# Mutating a nanobody against an EthD domain-containing protein

Target, an EthD domain-containing protein from Sphingopyxis sp.: MYKLVVLLRKNPALSREEFIDRYENGEVQAMLAAAGKPLLYRRSYVVRPVGGHGVDAEPMTEFPFDVITEVGFPDKAASDEWFAKSNVPEVNSIADEIFAADRFLYAFELEEHVTSNGEPCLEERF

Starting nanobody, numbered sequentially: QVQLVETGGGLVQPGGSLRLSCTASGFTVSSASMTWYRQAPGKQRELVAVINPLNGYTNYTDSVRGRFTISRDNTKNMVYLQMNSLKPEDTAVYYCNVPGNTSWGQGTQVTVSS

All structures and outcomes here are computed predictions, and no binding was measured.

## Step 1

Q: How does F27V/L54F fare against the target, compared with the starting parent sequence?

A: It is predicted to fare worse. In CDR2, Phe54 keeps leucine's contacts with target Val6, Phe83 and Ala107 and adds Leu4 and Phe104, but binder Ser33 loses its hydrogen bonds to the target backbone. The larger ring may displace CDR1, although F27V, which makes no lasting contact, could contribute.

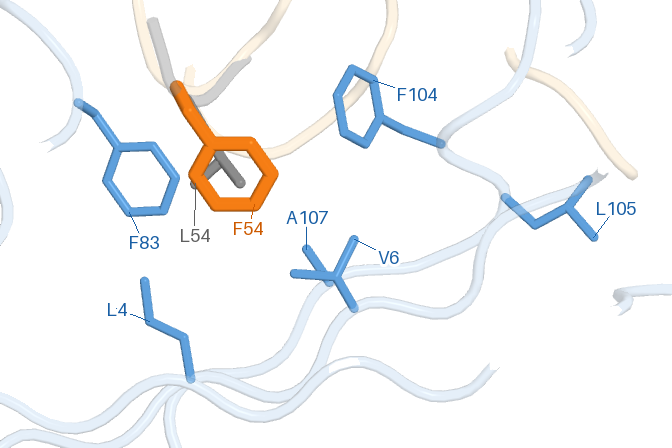
L54F, with the old side chain gray, the new one orange, and target residues including Val6, Phe83 and Phe104 blue. Here and below, any dashes link polar atoms that lie close in one sampled model; only those that persist from model to model count as bonds in the text.

## Step 2

Q: Is Y57R/P99A deleterious to binding?

A: Yes, the prediction is severely deleterious. Binder Arg57 replaces tyrosine's hydrogen bond to target Asp96 with a salt bridge, but approaches the target's positive Arg103. In CDR3, Ala99 trades proline's contacts with target Phe104 and Tyr106 for Leu105. Either repulsion or lost packing could be responsible.

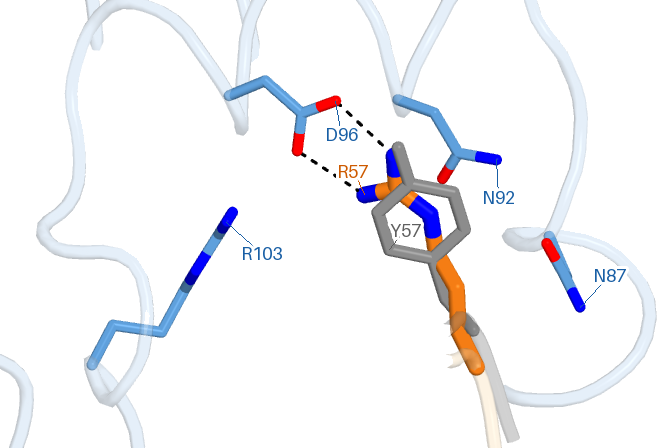
Y57R beside target Asn87, Asn92, Asp96 and Arg103.

## Step 3

Q: Following Y57N, how does the binder compare with the parent sequence?

A: It is predicted to bind far worse. Binder Asn57 still hydrogen-bonds to target Asp96, but lacks tyrosine's packing against Asp96 and Arg103. Binder Ser31 and Ser33 also lose hydrogen bonds, suggesting that the ring steadies the wider interface.

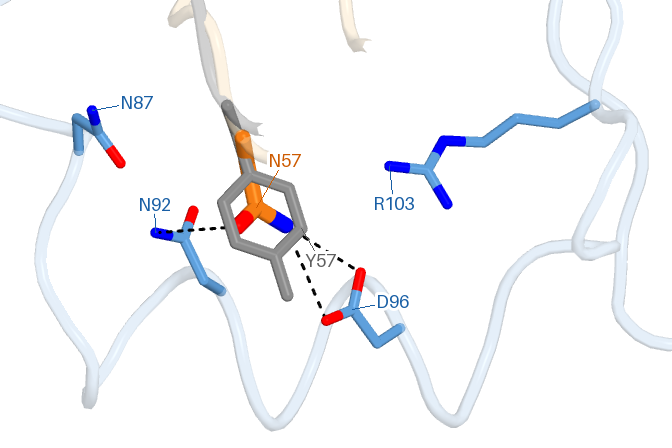
Y57N beside target Asn87, Asn92, Asp96 and Arg103.

## Step 4

Q: Up, down or flat: binding after F27V/G100E?

A: Predicted binding is up, and both mutations enter the parent sequence. Binder position 27 still has no lasting contact, while Glu100 in CDR3 grazes target Leu105 where glycine grazed Phe104. Binder Ser33 shifts hydrogen bonds from the backbone of target Asp102 and Leu105 to that of Arg103 and Phe104. This pairing may fit better, but neither mutation can be credited alone.

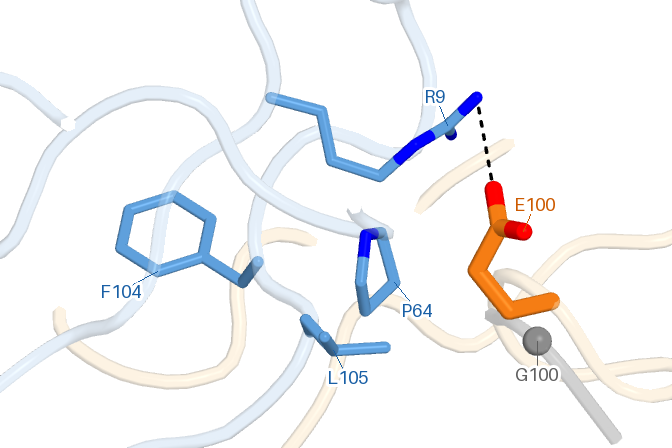
G100E beside target Arg9, Pro64, Phe104 and Leu105.

## Step 5

Q: How does S33D/M34P fare compared with the parent sequence?

A: It fares far worse in the prediction. Binder Asp33 loses serine's hold on target residues 102 to 104, and binder position 34 has no stable contact before or after. Aspartate may be repelled by target Asp102, while proline may distort CDR1.

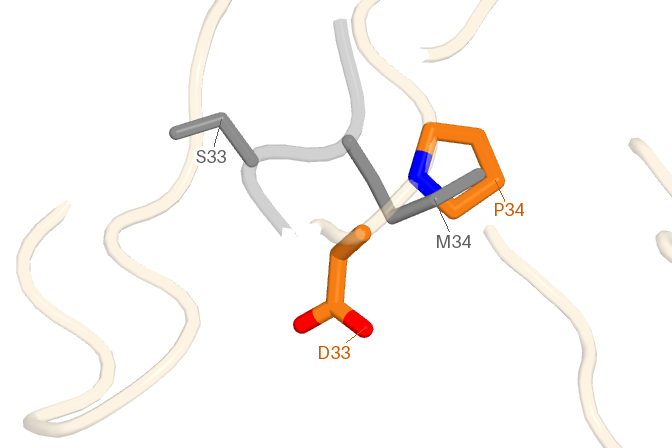
S33D/M34P, with the old binder laid onto the new pose and no target residue near enough to draw.

## Step 6

Q: Is S31W deleterious to binding?

A: Yes, predicted binding suffers greatly. Trp31 in CDR1 retains the backbone hydrogen bond with target Ala107, but binder Ser33 loses its bond to target Arg103. The bulky ring may shift the loop, and new contacts from the nanobody framework do not compensate.

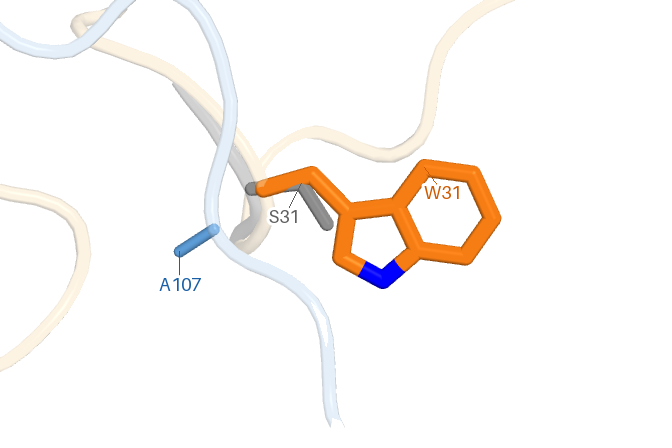
S31W beside target Ala107.

## Step 7

Q: Following V50N/N52I, how does the binder compare with the parent sequence?

A: It is expected to bind far worse. In the parent, Val50 brushes target Ala101 and Asp102, and binder Asn52 rests against target Phe104. The variant cannot be placed reliably, so its contacts cannot explain the decline.

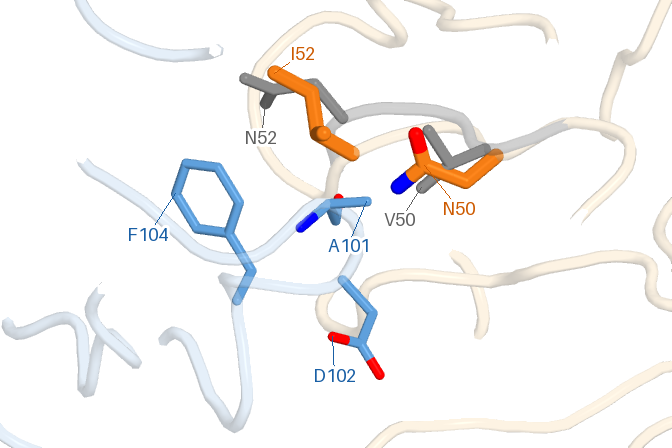
V50N/N52I laid onto the earlier design's pose, beside target Ala101, Asp102 and Phe104.

## Step 8

Q: Up, down or flat: binding after E100F?

A: Sharply down, by prediction. Where glutamate only grazes target Leu105, binder Phe100 lies against target Pro64, Leu105 and Tyr106. However, binder Ser33 loses its bond to target Arg103 and its packing against Phe104. The rigid ring may gain its contacts at CDR1's expense.

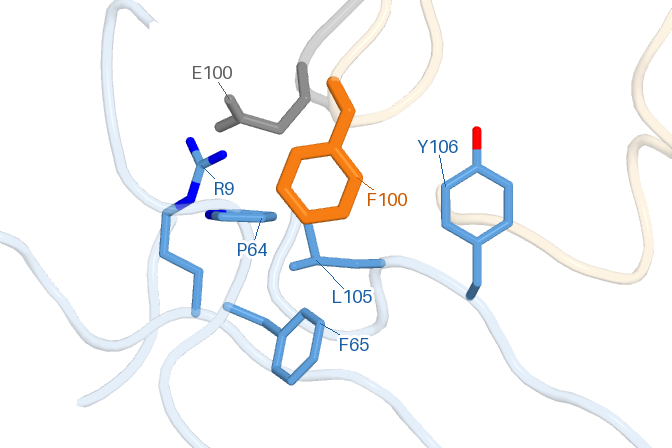
E100F beside target Arg9, Pro64, Phe65, Leu105 and Tyr106.

## Step 9

Q: How does S31D fare compared with the parent sequence?

A: It is predicted to fare much worse. Binder Asp31 loses serine's backbone hydrogen bond with target Ala107 and hardly reaches that residue. Although this bond uses no side-chain atoms, a charged side chain may disturb the loop geometry behind it.

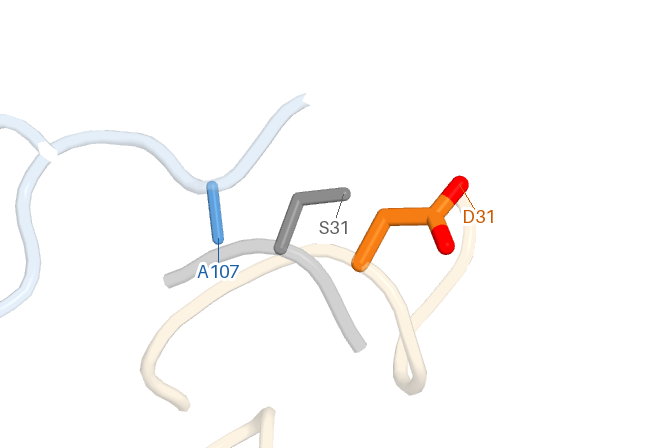
S31D beside target Ala107.

## Step 10

Q: Is E100L deleterious to binding?

A: No, it is predicted to be advantageous, and it joins the parent sequence. Binder Leu100 turns glutamate's faint contact into packing against target Arg9, Pro64 and Leu105, while binder Ser33 keeps its bonds. Leucine probably suits this largely nonpolar patch without the crowding that phenylalanine may cause.

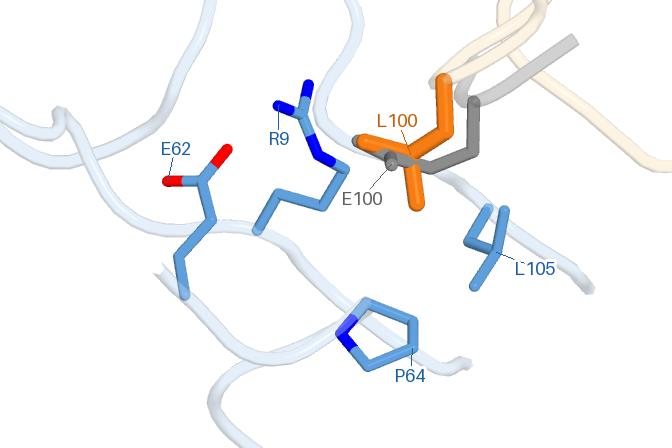
E100L beside target Arg9, Glu62, Pro64 and Leu105.

## Step 11

Q: Following V27F/M34I, how does the binder compare with the parent sequence?

A: Its modelled binding is far worse. Neither CDR1 position contacts the target consistently, before or after, so the contacts offer no explanation. The return of Phe27 cannot be separated from the loss of Met34.

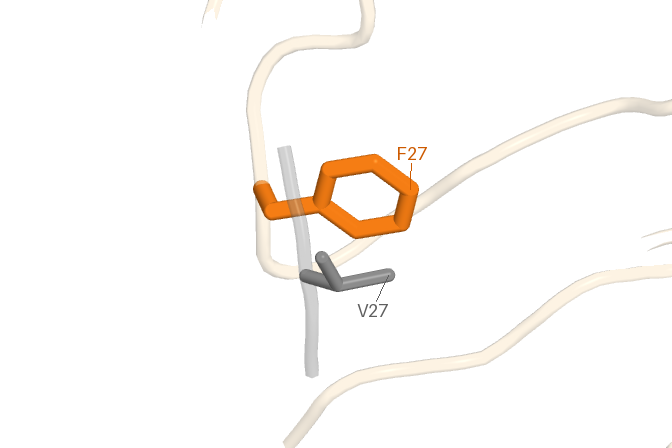
V27F, with no target residue near enough to draw.

## Step 12

Q: Up, down or flat: binding after T35S?

A: Predicted binding is down. Binder Ser35 loses threonine's light touch on target Asp102, and binder Ser33 loses its bond to target Arg103, despite added packing elsewhere. Threonine's methyl group may help position this stretch of CDR1.

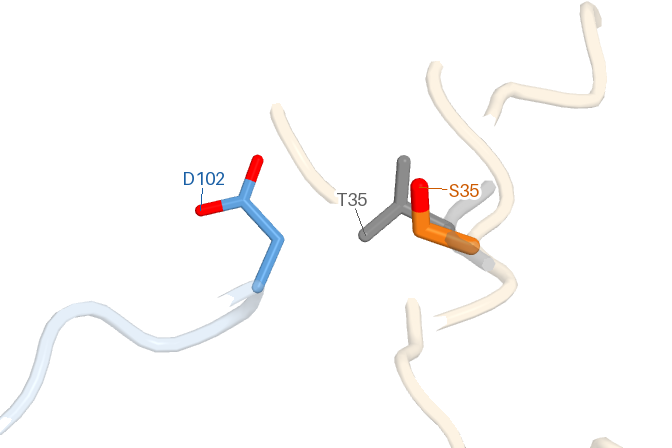
T35S beside target Asp102.

## Step 13

Q: How does S31T/Y57L fare compared with the parent sequence?

A: It is predicted to fare far worse, with no reliable placement on the target. Binder Ser31 pairs with target Ala107 in the parent, and binder Tyr57 lies against target Asn92 and Asp96. Leucine cannot supply tyrosine's hydrogen bond to Asp96, but either mutation could be responsible.

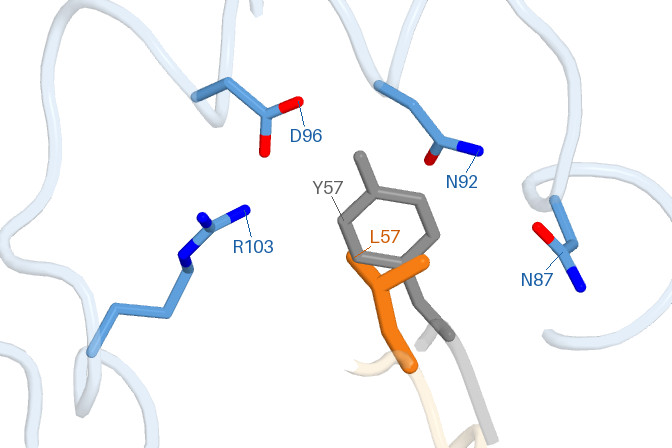
Y57L beside target Asn87, Asn92, Asp96 and Arg103.

## Step 14

Q: Is N55T deleterious to binding?

A: Yes, strongly so in the prediction. Thr55 in CDR2 preserves the contacts with target Phe83 and Asn87 but loses the hydrogen bond to Ser86, perhaps because threonine is too short. Binder Ser33 also loses its bond to target Arg103.

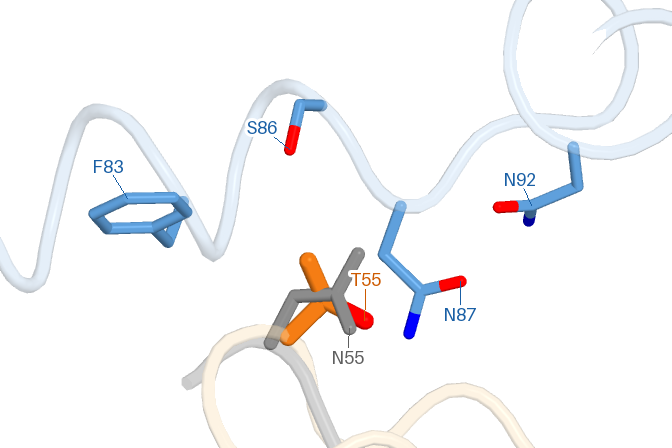
N55T beside target Phe83, Ser86, Asn87 and Asn92.

## Step 15

Q: Following S31G/S33G, how does the binder compare with the parent sequence?

A: It is expected to bind far worse. Binder Gly31 stays paired with target Ala107, but binder Gly33 exchanges serine's contacts with target residues 102 to 104 for a backbone bond to Leu105. The missing hydroxyl and added flexibility may both matter.

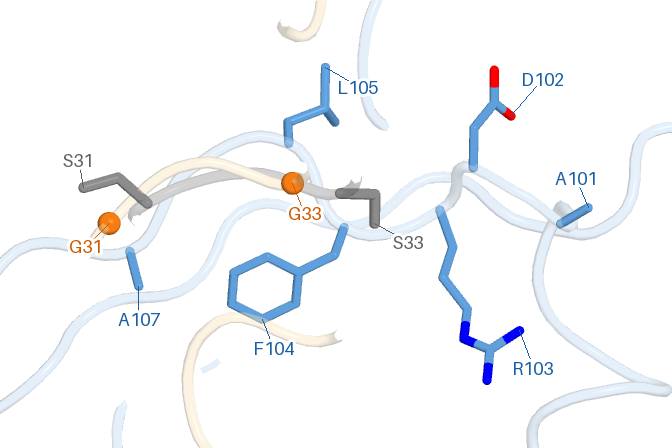
S31G/S33G beside target Ala101 through Leu105 and Ala107.

## Step 16

Q: Up, down or flat: binding after S33Y/P99Y?

A: Computed binding is far down, and the variant's placement is uncertain. In the parent, Ser33 bonds to the target backbone and binder Pro99 sits against target Asp102 and Leu105. Tyrosine may be too large for either site.

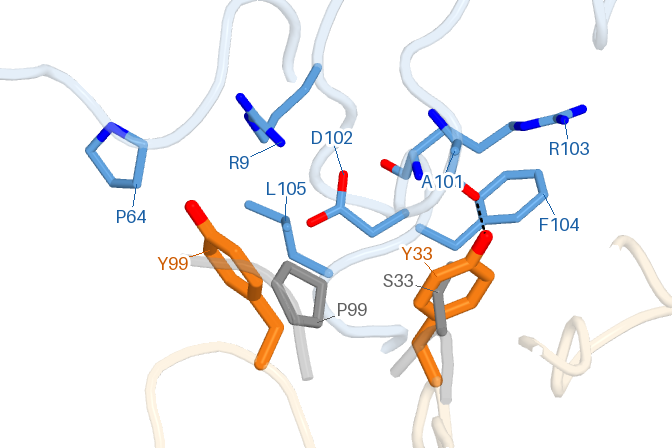
S33Y/P99Y beside target Arg9, Pro64 and Ala101 through Leu105.

## What the target wants

The best design comes from step 10 and carries F27V/G100L relative to the start. It is predicted to bind far better than the starting nanobody, with a confidently modelled interface.

Final sequence: QVQLVETGGGLVQPGGSLRLSCTASGVTVSSASMTWYRQAPGKQRELVAVINPLNGYTNYTDSVRGRFTISRDNTKNMVYLQMNSLKPEDTAVYYCNVPLNTSWGQGTQVTVSS

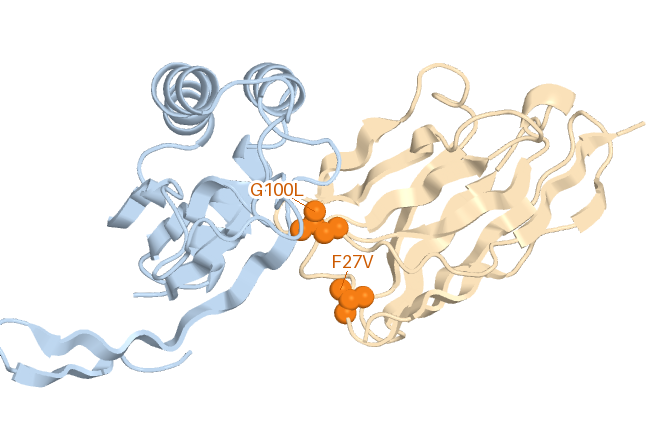
The final complex, with the target pale blue, the binder pale orange and the side chains changed by F27V/G100L as orange spheres.

In CDR1, the predictions favor small serines: Ser31 pairs with the backbone of target Ala107, and binder Ser33 bonds to that of target Arg103 and Phe104. In CDR2, they favor keeping Asn52 and Pro53 against target Phe104, and aliphatic Leu54 against target Phe83 and Ala107. Binder Asn55 offers an amide to target Ser86, while aromatic Tyr57 and polar Asn59 of the binder bond to target Asp96. In CDR3, they favor compact Pro99 and nonpolar Leu100 around target Leu105.

The predictions argue against large rings at binder positions 31 and 100, aspartate at 31, and shorter side chains at 35, 55 and 57. Binder positions 27, 33, 34, 50, 52, 54 and 99 change only in paired mutations, so their individual preferences are less certain. Extra packing is no guarantee of improvement, especially when it costs Ser33 its hydrogen bonds to the target backbone.